User: How can an antibody grip a site where acidic and basic side chains crowd around a few hydrophobic ones? Burying a charge costs energy unless something replaces the water it loses. The target is 7,8-dihydroneopterin aldolase from a Flavobacteriales bacterium, and the binder is an antibody Fv.

Target sequence: MNSIHINGIKGYGYHGCMEEESLIGQLYVVDVILRTDFTEAARTDDLKKTVDYVEVNRVVQEQLRKRSKLIETVTLRIAEDLMKLEGVEGVEVKVCKPSPPINGDVEAVCTTVTL

Starting Fv: VH: EVQLQESGPSLVKPSQTLSLTCSVTGDSDNIYARSWIRKFPGNKLEYMGYIFRRGRTNYHPSLKSRISITRDTSKNQYYLQLNSVTTEDTATYYCARPPLEYWGQGTSVTVSS VL: DIVLTQSPATLSVTPGDSVSLSCRASQSVGKRLHWYQQKSHESPRLLIKYISLLESGIPSRFSGSGSGTDFTLSINSVETEDFGMYFCQQDSSKSSTFGGGTKLEIK

This is the structural model for those sequences.
């Protein structure tokens, strides 16, 4: 099974339980791994036979705009929607929340969903 | 809010073409495929095929020579054509949206002389 | 074609019983295994997607488990509205398939 990696998708979102998070928002980073069979696309050099990366970004951005209290929720929603795309057999989605409201020097809290 | 509704004839003669329409409301055309499923007498389900937004189709191998699924995004409709029907094609036909979270009510089609 | 074999074909139970329905695939389907309920004169209803993810609005007495080729739908404390047909479905291959179904009926 082949894979396509789309790393560092950045989108603005308002996720979290804190009131400030719902008002100010922040830049979230999403990494996507798509399990797919792109053998025919590669052999024929035909972009219509592989996953449409524009649709991947649109799914990610659309889901990031839907506020949730938990980043686990947005991560699952992204994964479920990506599974609906043409050519996608499986996904791994990682959503990172930078500057989490935790004591200590923590760069981000990330959640991963694999389907 | 998403609603799918099948329409078409309830009786078709053998060797003719079965043509069905699925009308969709409450769902802007986007990333979702559109599919046709049928249920035979005896409660056996068959996934007939689907069509993606870009027009690519995928069909059940046993139907590949006689099935066609097409769509008209301006009308929010998609269509099933099944050529050269026999009495074995008698079934309830459903349109659905993958991953099959939304189904139409189904339409009963009898193939009989 | 990936063949899905459901067992038993019929399961007779009394309300309040807990049951497990089996679905076995002829080859691995990864996580792309889904469960549906169909009652008489109704359209199928999605219960569980991707092995174990409960669809919105489905009671928590329903659960799914399994991996690879061997999958189970569990109903904890069957209620009278649960009687009907249950189907598994895979969409891991280019051609999606359904299992033959299990009829859950009152004893």
């Amino acid at each position: 099974m082949n894979s396509i990696h789309i790393n560092g998708i950045k989108g603005y979102g308002y996720h979290g339980c804190m009131e400030e998070e719902s008002l100010i928002g922040q830049l979230y980073v999403v990494d996507v791994i798509l399990r797919t069979d792109f053998t025919e696309a590669a052999r024929t050099d035909d972009l219509k036979k592989t996953v449409d990366y524009v649709e991947v970004n649109r799914v990610v951005q659309e889901q990031l705009r839907k506020r949730s209290k938990l980043i686990e929720t947005v991560t699952l929603r992204i994964a479920e929607d990506l599974m609906k795309l043409e050519g996608v057999e499986g996904v791994e989605v990682k959503v990172c929340k930078p500057s989490p409201p935790i004591n200590g020097d923590v760069e981000a809290v990330c959640t991963t969903v694999t389907l | 809010e998403v609603q799918l509704q099948e329409s078409g004839p309830s009786l078709v003669k053998p060797s003719q073409t079965l043509s069905l329409t699925c009308s969709v409301t409450g769902d802007s055309d986007n990333i979702y495929a559109r599919s046709w499923i049928r249920k035979f007498p005896g409660n056996k389900l068959e996934y007939m095929g689907y069509i993606f937004r870009r027009g690519r189709t995928n069909y059940h191998p046993s139907l590949k020579s006689r099935i066609s699924i097409t769509r008209d995004t301006s009308k929010n409709q998609y269509y099933l054509q099944l050529n050269s029907v026999t009495t074995e094609d008698t079934a309830t036909y459903y349109c659905a949206r993958p991953p099959l979270e939304y189904w139409g009510q189904g339409t009963s089609v009898t193939v009989s002389s | 074609d990936i063949v899905l074999t459901q067992s038993p074909a019929t399961l007779s139970v009394t309300p309040g019983d807990s049951v497990s329905l089996s679905c076995r695939a002829s080859q691995s389907v990864g996580k792309r295994l889904h469960w549906y309920q169909q009652k008489s004169h109704e359209s199928p209803r999605l219960l569980i997607k991707y092995i174990s993810l409960l669809e919105s609005g489905i009671p928590s007495r329903f659960s799914g488990s399994g991996s690879g080729t061997d999958f189970t739908l569990s109903i904890n404390s069957v209620e009278t509205e649960d009687f009907g047909m249950y189907f598994c479905q895979q969409d891991s291959s280019k051609s999606s398939t359904f299992g033959g179904g299990t009829k859950l009926e009152i004893k």

Model: We can work through that by changing side chains and comparing each design with the template, the best one so far. None of these antibodies has been made or assayed, so all structures and binding effects are computed. H: and L: mark the heavy and light chains, numbered sequentially along each, and target residues have no prefix.

User: What happens with H:P99R and L:Y50S together?

Model: The calculation strongly disfavors the pair. In the template, H:P99 in CDR-H3 rests against K84, and L:Y50 in CDR-L2 covers M83 and L115. The mutant has no reliable binding pose, so any explanation is an inference from the old contacts. Arginine would bring positive charge toward a lysine, while serine would leave hydrophobic surface uncovered. Either could be responsible.

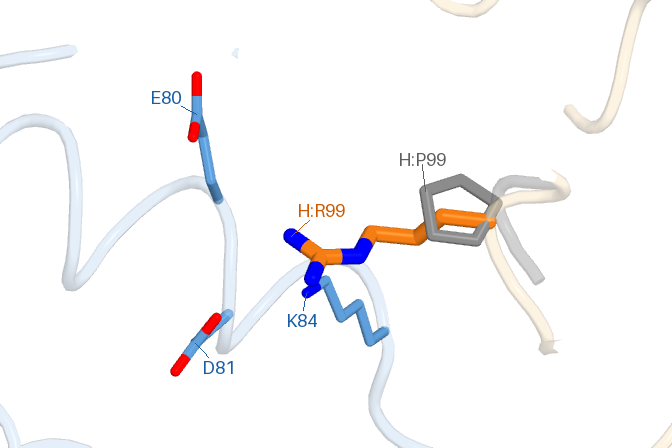
H:P99R near E80, D81 and K84, overlaid on the template's pose, with the old side chain gray, the new one orange and target residues blue. The close-ups each come from a single predicted structure, whose polar contacts are dashed; the discussion ignores those that don't recur across predictions.

User: How about L:R32L with L:S92D?

Model: These are predicted to impair binding severely. L:R32 in CDR-L1 lies against M83 and hydrogen-bonds to the backbone of M83, V88 and E89, whereas L:S92 in CDR-L3 has no lasting contact. No dependable pose emerges for the mutant. Leucine's side chain cannot donate hydrogen bonds, which makes it the likelier culprit, though the added aspartate may contribute.

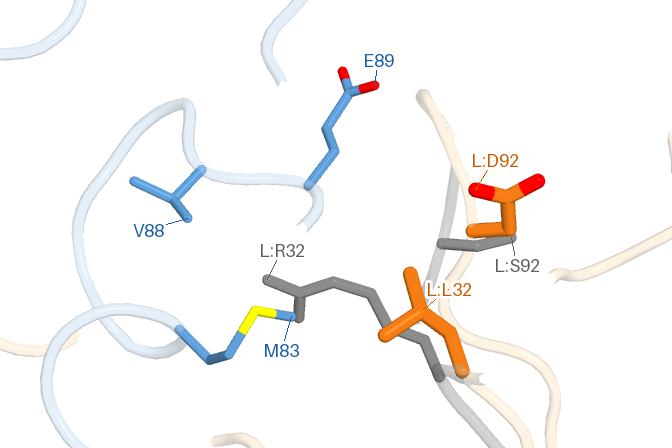
L:R32L and L:S92D, shown with M83, V88 and E89.

User: And L:K31H alone?

Model: It is heavily disfavored by the calculation. L:K31, also in CDR-L1, runs along L115 and donates a hydrogen bond to the T114 backbone. With histidine, the Fv cannot be placed with confidence. A shorter, stiffer, mostly neutral side chain probably cannot reproduce that reach.

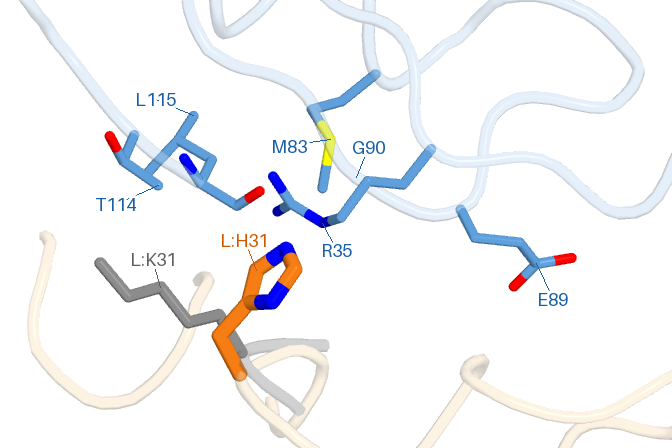
L:K31H overlaid on the template's pose, near R35, M83, E89, G90, T114 and L115.

User: What does H:E101D do?

Model: Predicted binding is essentially unchanged, so the template stays. H:E101 in CDR-H3 forms a salt bridge with K84, while the shorter aspartate only grazes that lysine. It retains the negative charge, which may be enough without a close pairing.

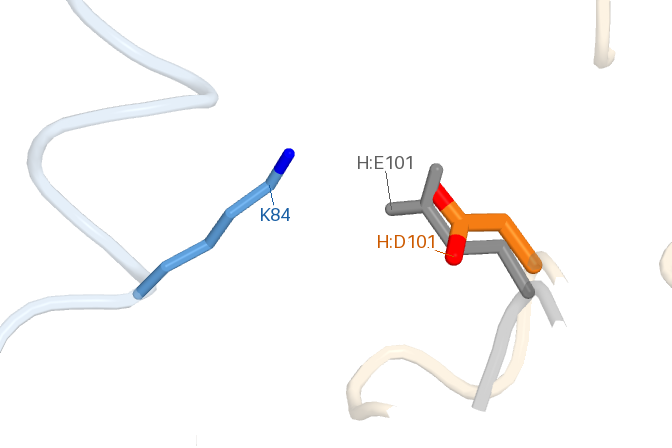
H:E101D beside K84.

User: Suppose we combine H:I31T, H:R56V, L:K49F and L:Y50M?

Model: Binding is predicted to suffer greatly, and the pose becomes uncertain. In the template, H:I31 in CDR-H1 touches V59 and L85, H:R56 in CDR-H2 pairs with E86, and the framework residue L:K49 pairs with E80. The mutations remove the positive partners in those salt bridges, make H:31 more polar, and take away the ring over M83 and L115. The blame cannot be assigned to any one.

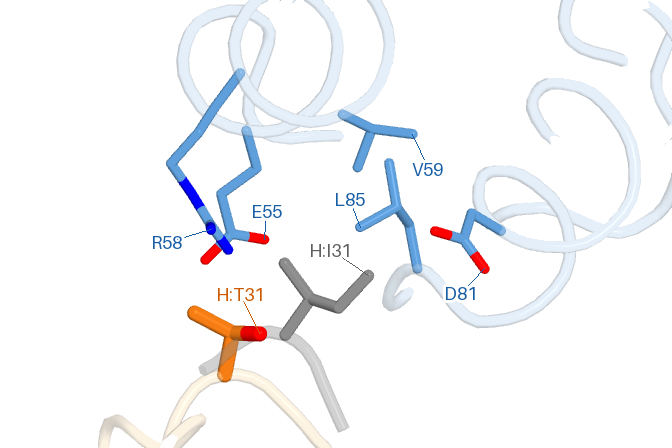
H:I31T overlaid on the template's pose, among E55, R58, V59, D81 and L85.

User: What about L:L53R?

Model: The calculation disfavors it by a wide margin. L:L53 in CDR-L2 only brushes L76, E80 and L115, and the arginine version yields no trustworthy pose. Such light contacts do not explain so large a loss. Perhaps a long, charged side chain fits poorly between the target's leucines and L:K49, even with a glutamate nearby.

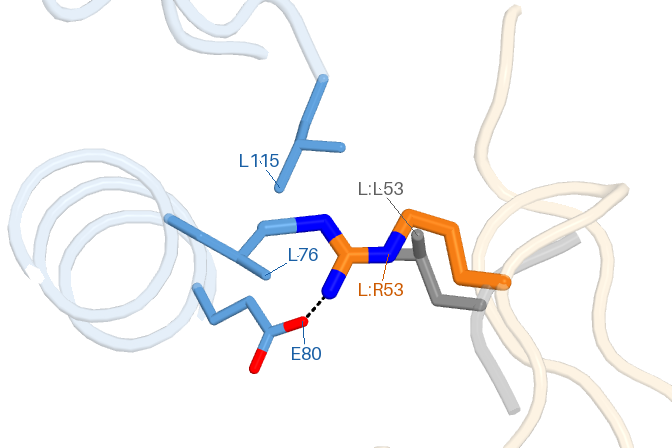
L:L53R with L76, E80 and L115.

User: How does H:E101L fare?

Model: It is predicted to impair binding sharply, leaving no convincing pose. Leucine cannot form the salt bridge with K84. Since aspartate is tolerated with little contact, the charge itself may be what matters: H:R97 also lies close to K84, and an acid could ease the repulsion between them.

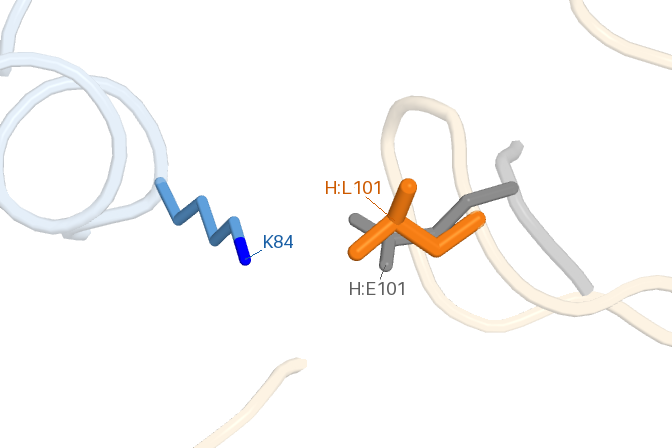
H:E101L near K84, overlaid on the template's pose.

User: And L:Y50H?

Model: This mutation is strongly disfavored by the calculation. Tyrosine's contacts with M83 and L115 give way to an unresolved binding mode. Histidine is aromatic too, but smaller and more polar, which suggests that this patch needs a more hydrophobic face.

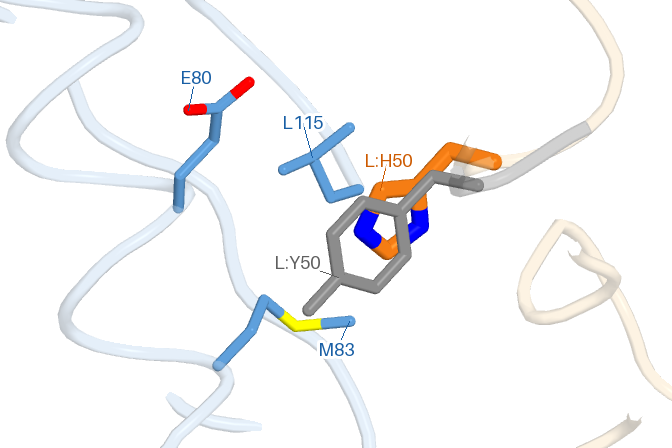
L:Y50H with E80, M83 and L115.

User: What comes of H:I31L, H:Y32F, H:F52W and H:E101D together?

Model: The combination is predicted to improve binding and becomes the template. In CDR-H1, H:L31 trades isoleucine's contacts with V59 and L85 for one with E55, and H:F32 reaches D81 and L85 as well as the K84 that tyrosine touches. In CDR-H2, the larger H:W52 keeps the contact with E86 and adds L85. H:D101 does form a salt bridge with K84 in this setting.

Broader aromatic coverage around L85 is a plausible reason for the gain. Only H:E101D has been examined alone, with no clear effect, so the credit cannot be divided.

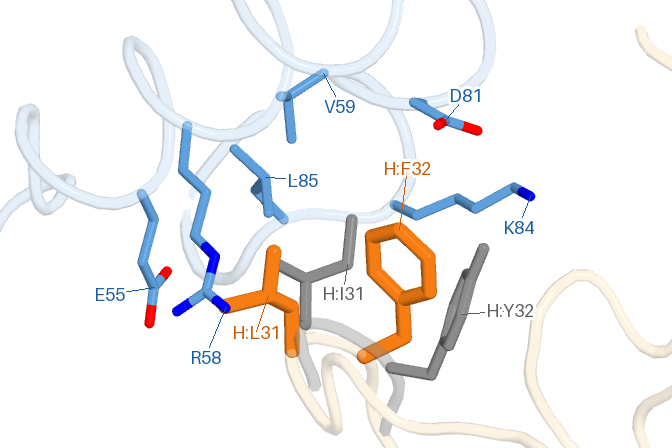
H:I31L and H:Y32F among E55, R58, V59, D81, K84 and L85.

User: What if that template receives H:F32A?

Model: The calculation finds little difference, and phenylalanine stays. Alanine still touches K84 but loses D81 and L85. Its neighbors adjust, with H:L31 moving from E55 to V59 and D81. H:R53 loses a salt bridge to D52 and approaches the like-charged R58, while H:D29 moves away from the like-charged E62. These shifts may offset one another, and the ring appears dispensable here.

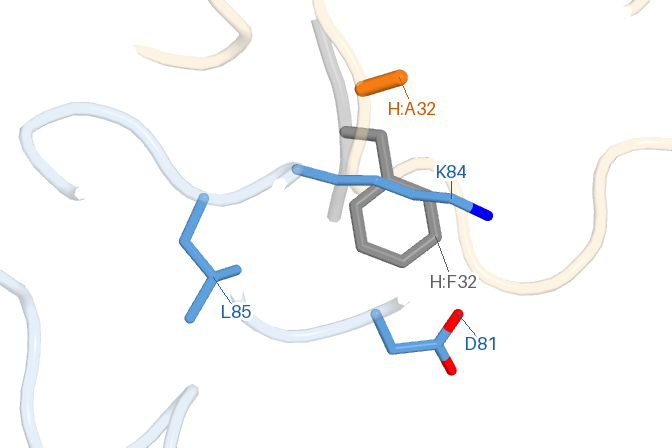
H:F32A with D81, K84 and L85.

User: What about the heavy chain's tyrosine, H:Y50M?

Model: That design is favored by the calculation and takes over as the template. Neither tyrosine nor methionine at this CDR-H2 position makes sustained contact with the target, though nearby H:R53 gains close contact with E55. The effect may be indirect, through how the loop sits, but the contacts do not establish a cause.

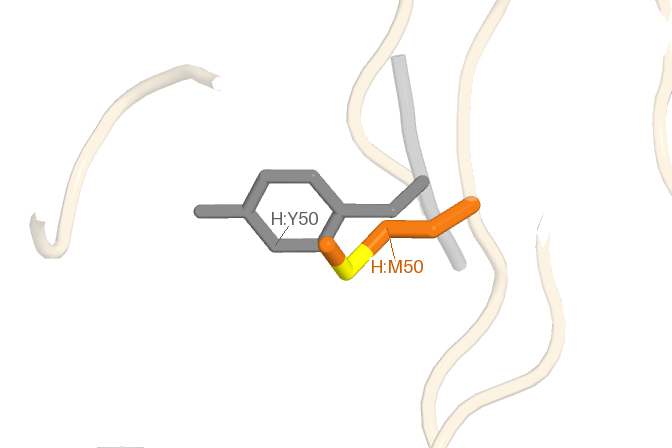
H:Y50M, with no target residue close enough to be drawn.

User: How do H:P99I and L:Y50F work out?

Model: Together they are predicted to improve binding, and both are carried forward. L:Y50 touches just M83 in the outgoing template, whereas L:F50 spreads across E80, M83 and L115, and L:L53 also settles against E80. H:I99 makes only glancing contact with K84, less than proline does. The contacts point toward phenylalanine, whose hydrophobic ring would suit this patch, but neither mutation is isolated.

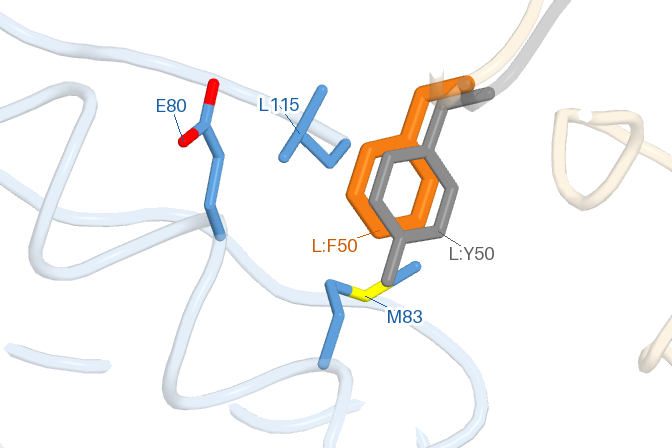
L:Y50F with E80, M83 and L115.

User: What is the effect of L:R32H?

Model: It is predicted to impair binding, so arginine remains. L:R32 lies along M83 and hydrogen-bonds to the backbone of M83 and V88. Histidine loses those contacts and bonds to the E89 backbone instead. It seems to be a partial substitute, lacking the length and the spread of donors that arginine offers.

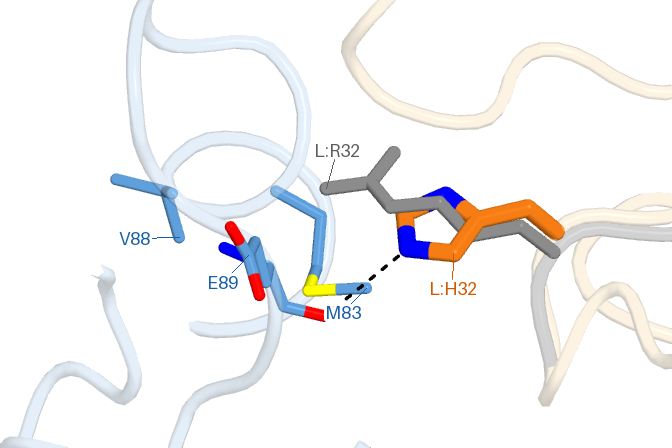
L:R32H with M83, V88 and E89.

User: And H:F32K with L:F50R?

Model: The calculation comes down heavily against this pair and settles on no clear pose. H:F32 contacts D81, K84 and L85, so lysine would place a positive charge by K84 despite the neighboring acid. Likewise, arginine at L:50 might reach E80 but would crowd its charge against M83 and L115. Either mismatch could account for the loss.

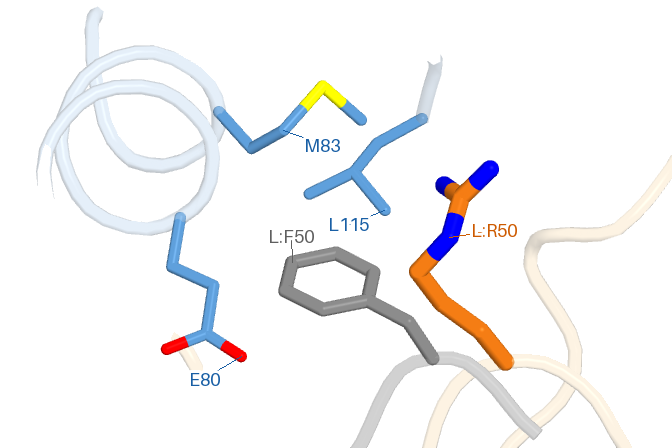
L:F50R with E80, M83 and L115.

User: What happens with L:R32V and L:F50A?

Model: A large loss of binding is predicted, with no secure placement of the Fv. Valine cannot make arginine's hydrogen bonds to the M83 and V88 backbone, and alanine is too small to span E80, M83 and L115. Both original residues touch M83, so the pair probably loosens the hold on it from both sides.

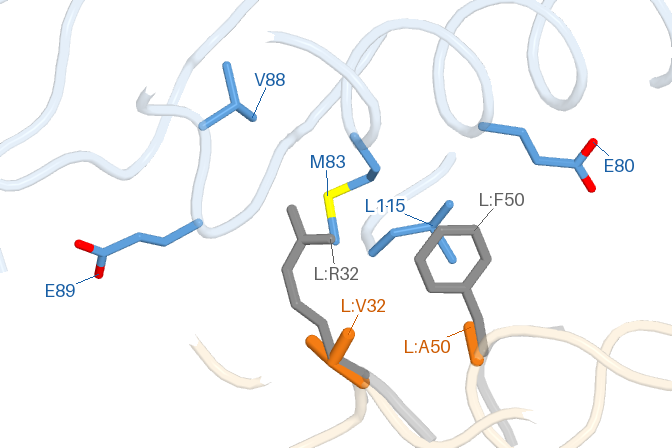
L:R32V and L:F50A overlaid on the template's pose, near E80, M83, V88, E89 and L115.

User: How about H:F32R with H:R54Q?

Model: They are strongly disfavored by the calculation, and the pose is again undetermined. H:R54 in CDR-H2 forms a salt bridge with E86 and a hydrogen bond to the T50 backbone. Glutamine can donate hydrogen bonds, but it is shorter and uncharged. Meanwhile, H:R32 would replace the ring beside K84 and L85 with a positive charge. Alanine's tolerance there suggests that any harm at H:32 comes from what is added, though H:R54Q could explain the result by itself.

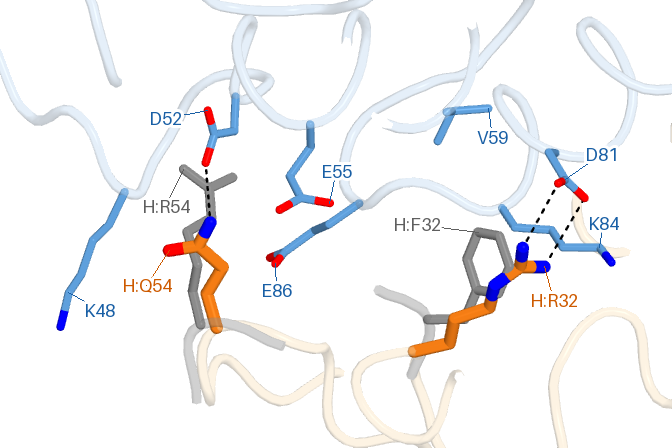
H:R54Q and H:F32R with K48, D52, E55, V59, D81, K84 and E86.

User: And L:R32E?

Model: It is predicted to impair binding drastically, and no credible pose remains. Glutamate cannot donate arginine's hydrogen bonds to M83 and V88, and it would point negative charge at backbone oxygens near the acidic E89. This fits the other substitutions here: histidine, a donor, retains a pose, while the designs containing leucine, valine or glutamate do not.

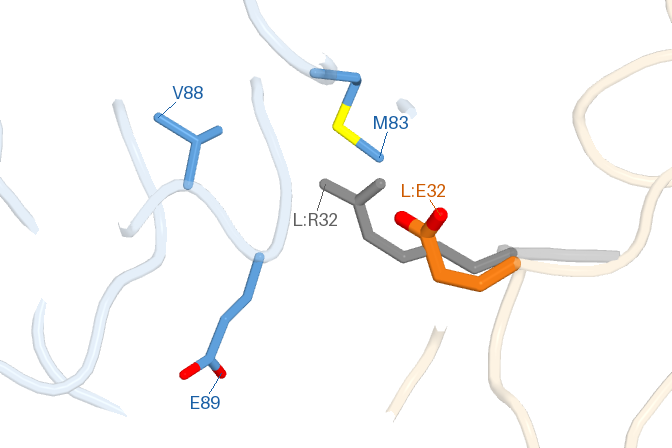
L:R32E overlaid on the template's pose, near M83, V88 and E89.

User: Which design is best overall, and what does this target want?

Model: The best carries H:I31L, H:Y32F, H:Y50M, H:F52W, H:P99I, H:E101D and L:Y50F. It is predicted to bind far better than the starting Fv, with a confidently modelled interface.

Final Fv: VH: EVQLQESGPSLVKPSQTLSLTCSVTGDSDNLFARSWIRKFPGNKLEYMGMIWRRGRTNYHPSLKSRISITRDTSKNQYYLQLNSVTTEDTATYYCARPILDYWGQGTSVTVSS VL: DIVLTQSPATLSVTPGDSVSLSCRASQSVGKRLHWYQQKSHESPRLLIKFISLLESGIPSRFSGSGSGTDFTLSINSVETEDFGMYFCQQDSSKSSTFGGGTKLEIK

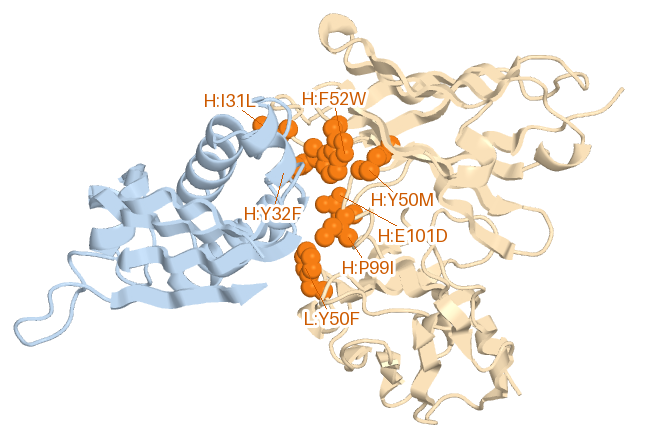
The whole final complex, with the target pale blue, the binder pale orange and side chains that differ from the start as orange spheres.

The predictions favor long, positive hydrogen-bond donors at L:K31 and L:R32, reaching the target's backbone at T114, M83 and V88. Beside them, a hydrophobic ring at L:50 covers M83 and L115, with phenylalanine in the best design. K84 calls for an acid at H:101, either aspartate or glutamate.

The best design also pairs H:R53 with D52 and E55, H:R54 and H:R56 with E86, and L:K49 with E80, although their separate contributions are unknown. H:W52 and H:F32 cover L85, with H:32 also accepting alanine. Methionine is favored at H:50 without touching the target.

The calculation argues against shortening the donors at L:31 and L:32, putting leucine at H:101, or using histidine at L:50 or arginine at L:53. Small or charged residues at L:50 and positive ones at H:32 or H:99 also look risky, on evidence from combined mutations only. Although the site is rich in acids, no design that adds an arginine or lysine is favored.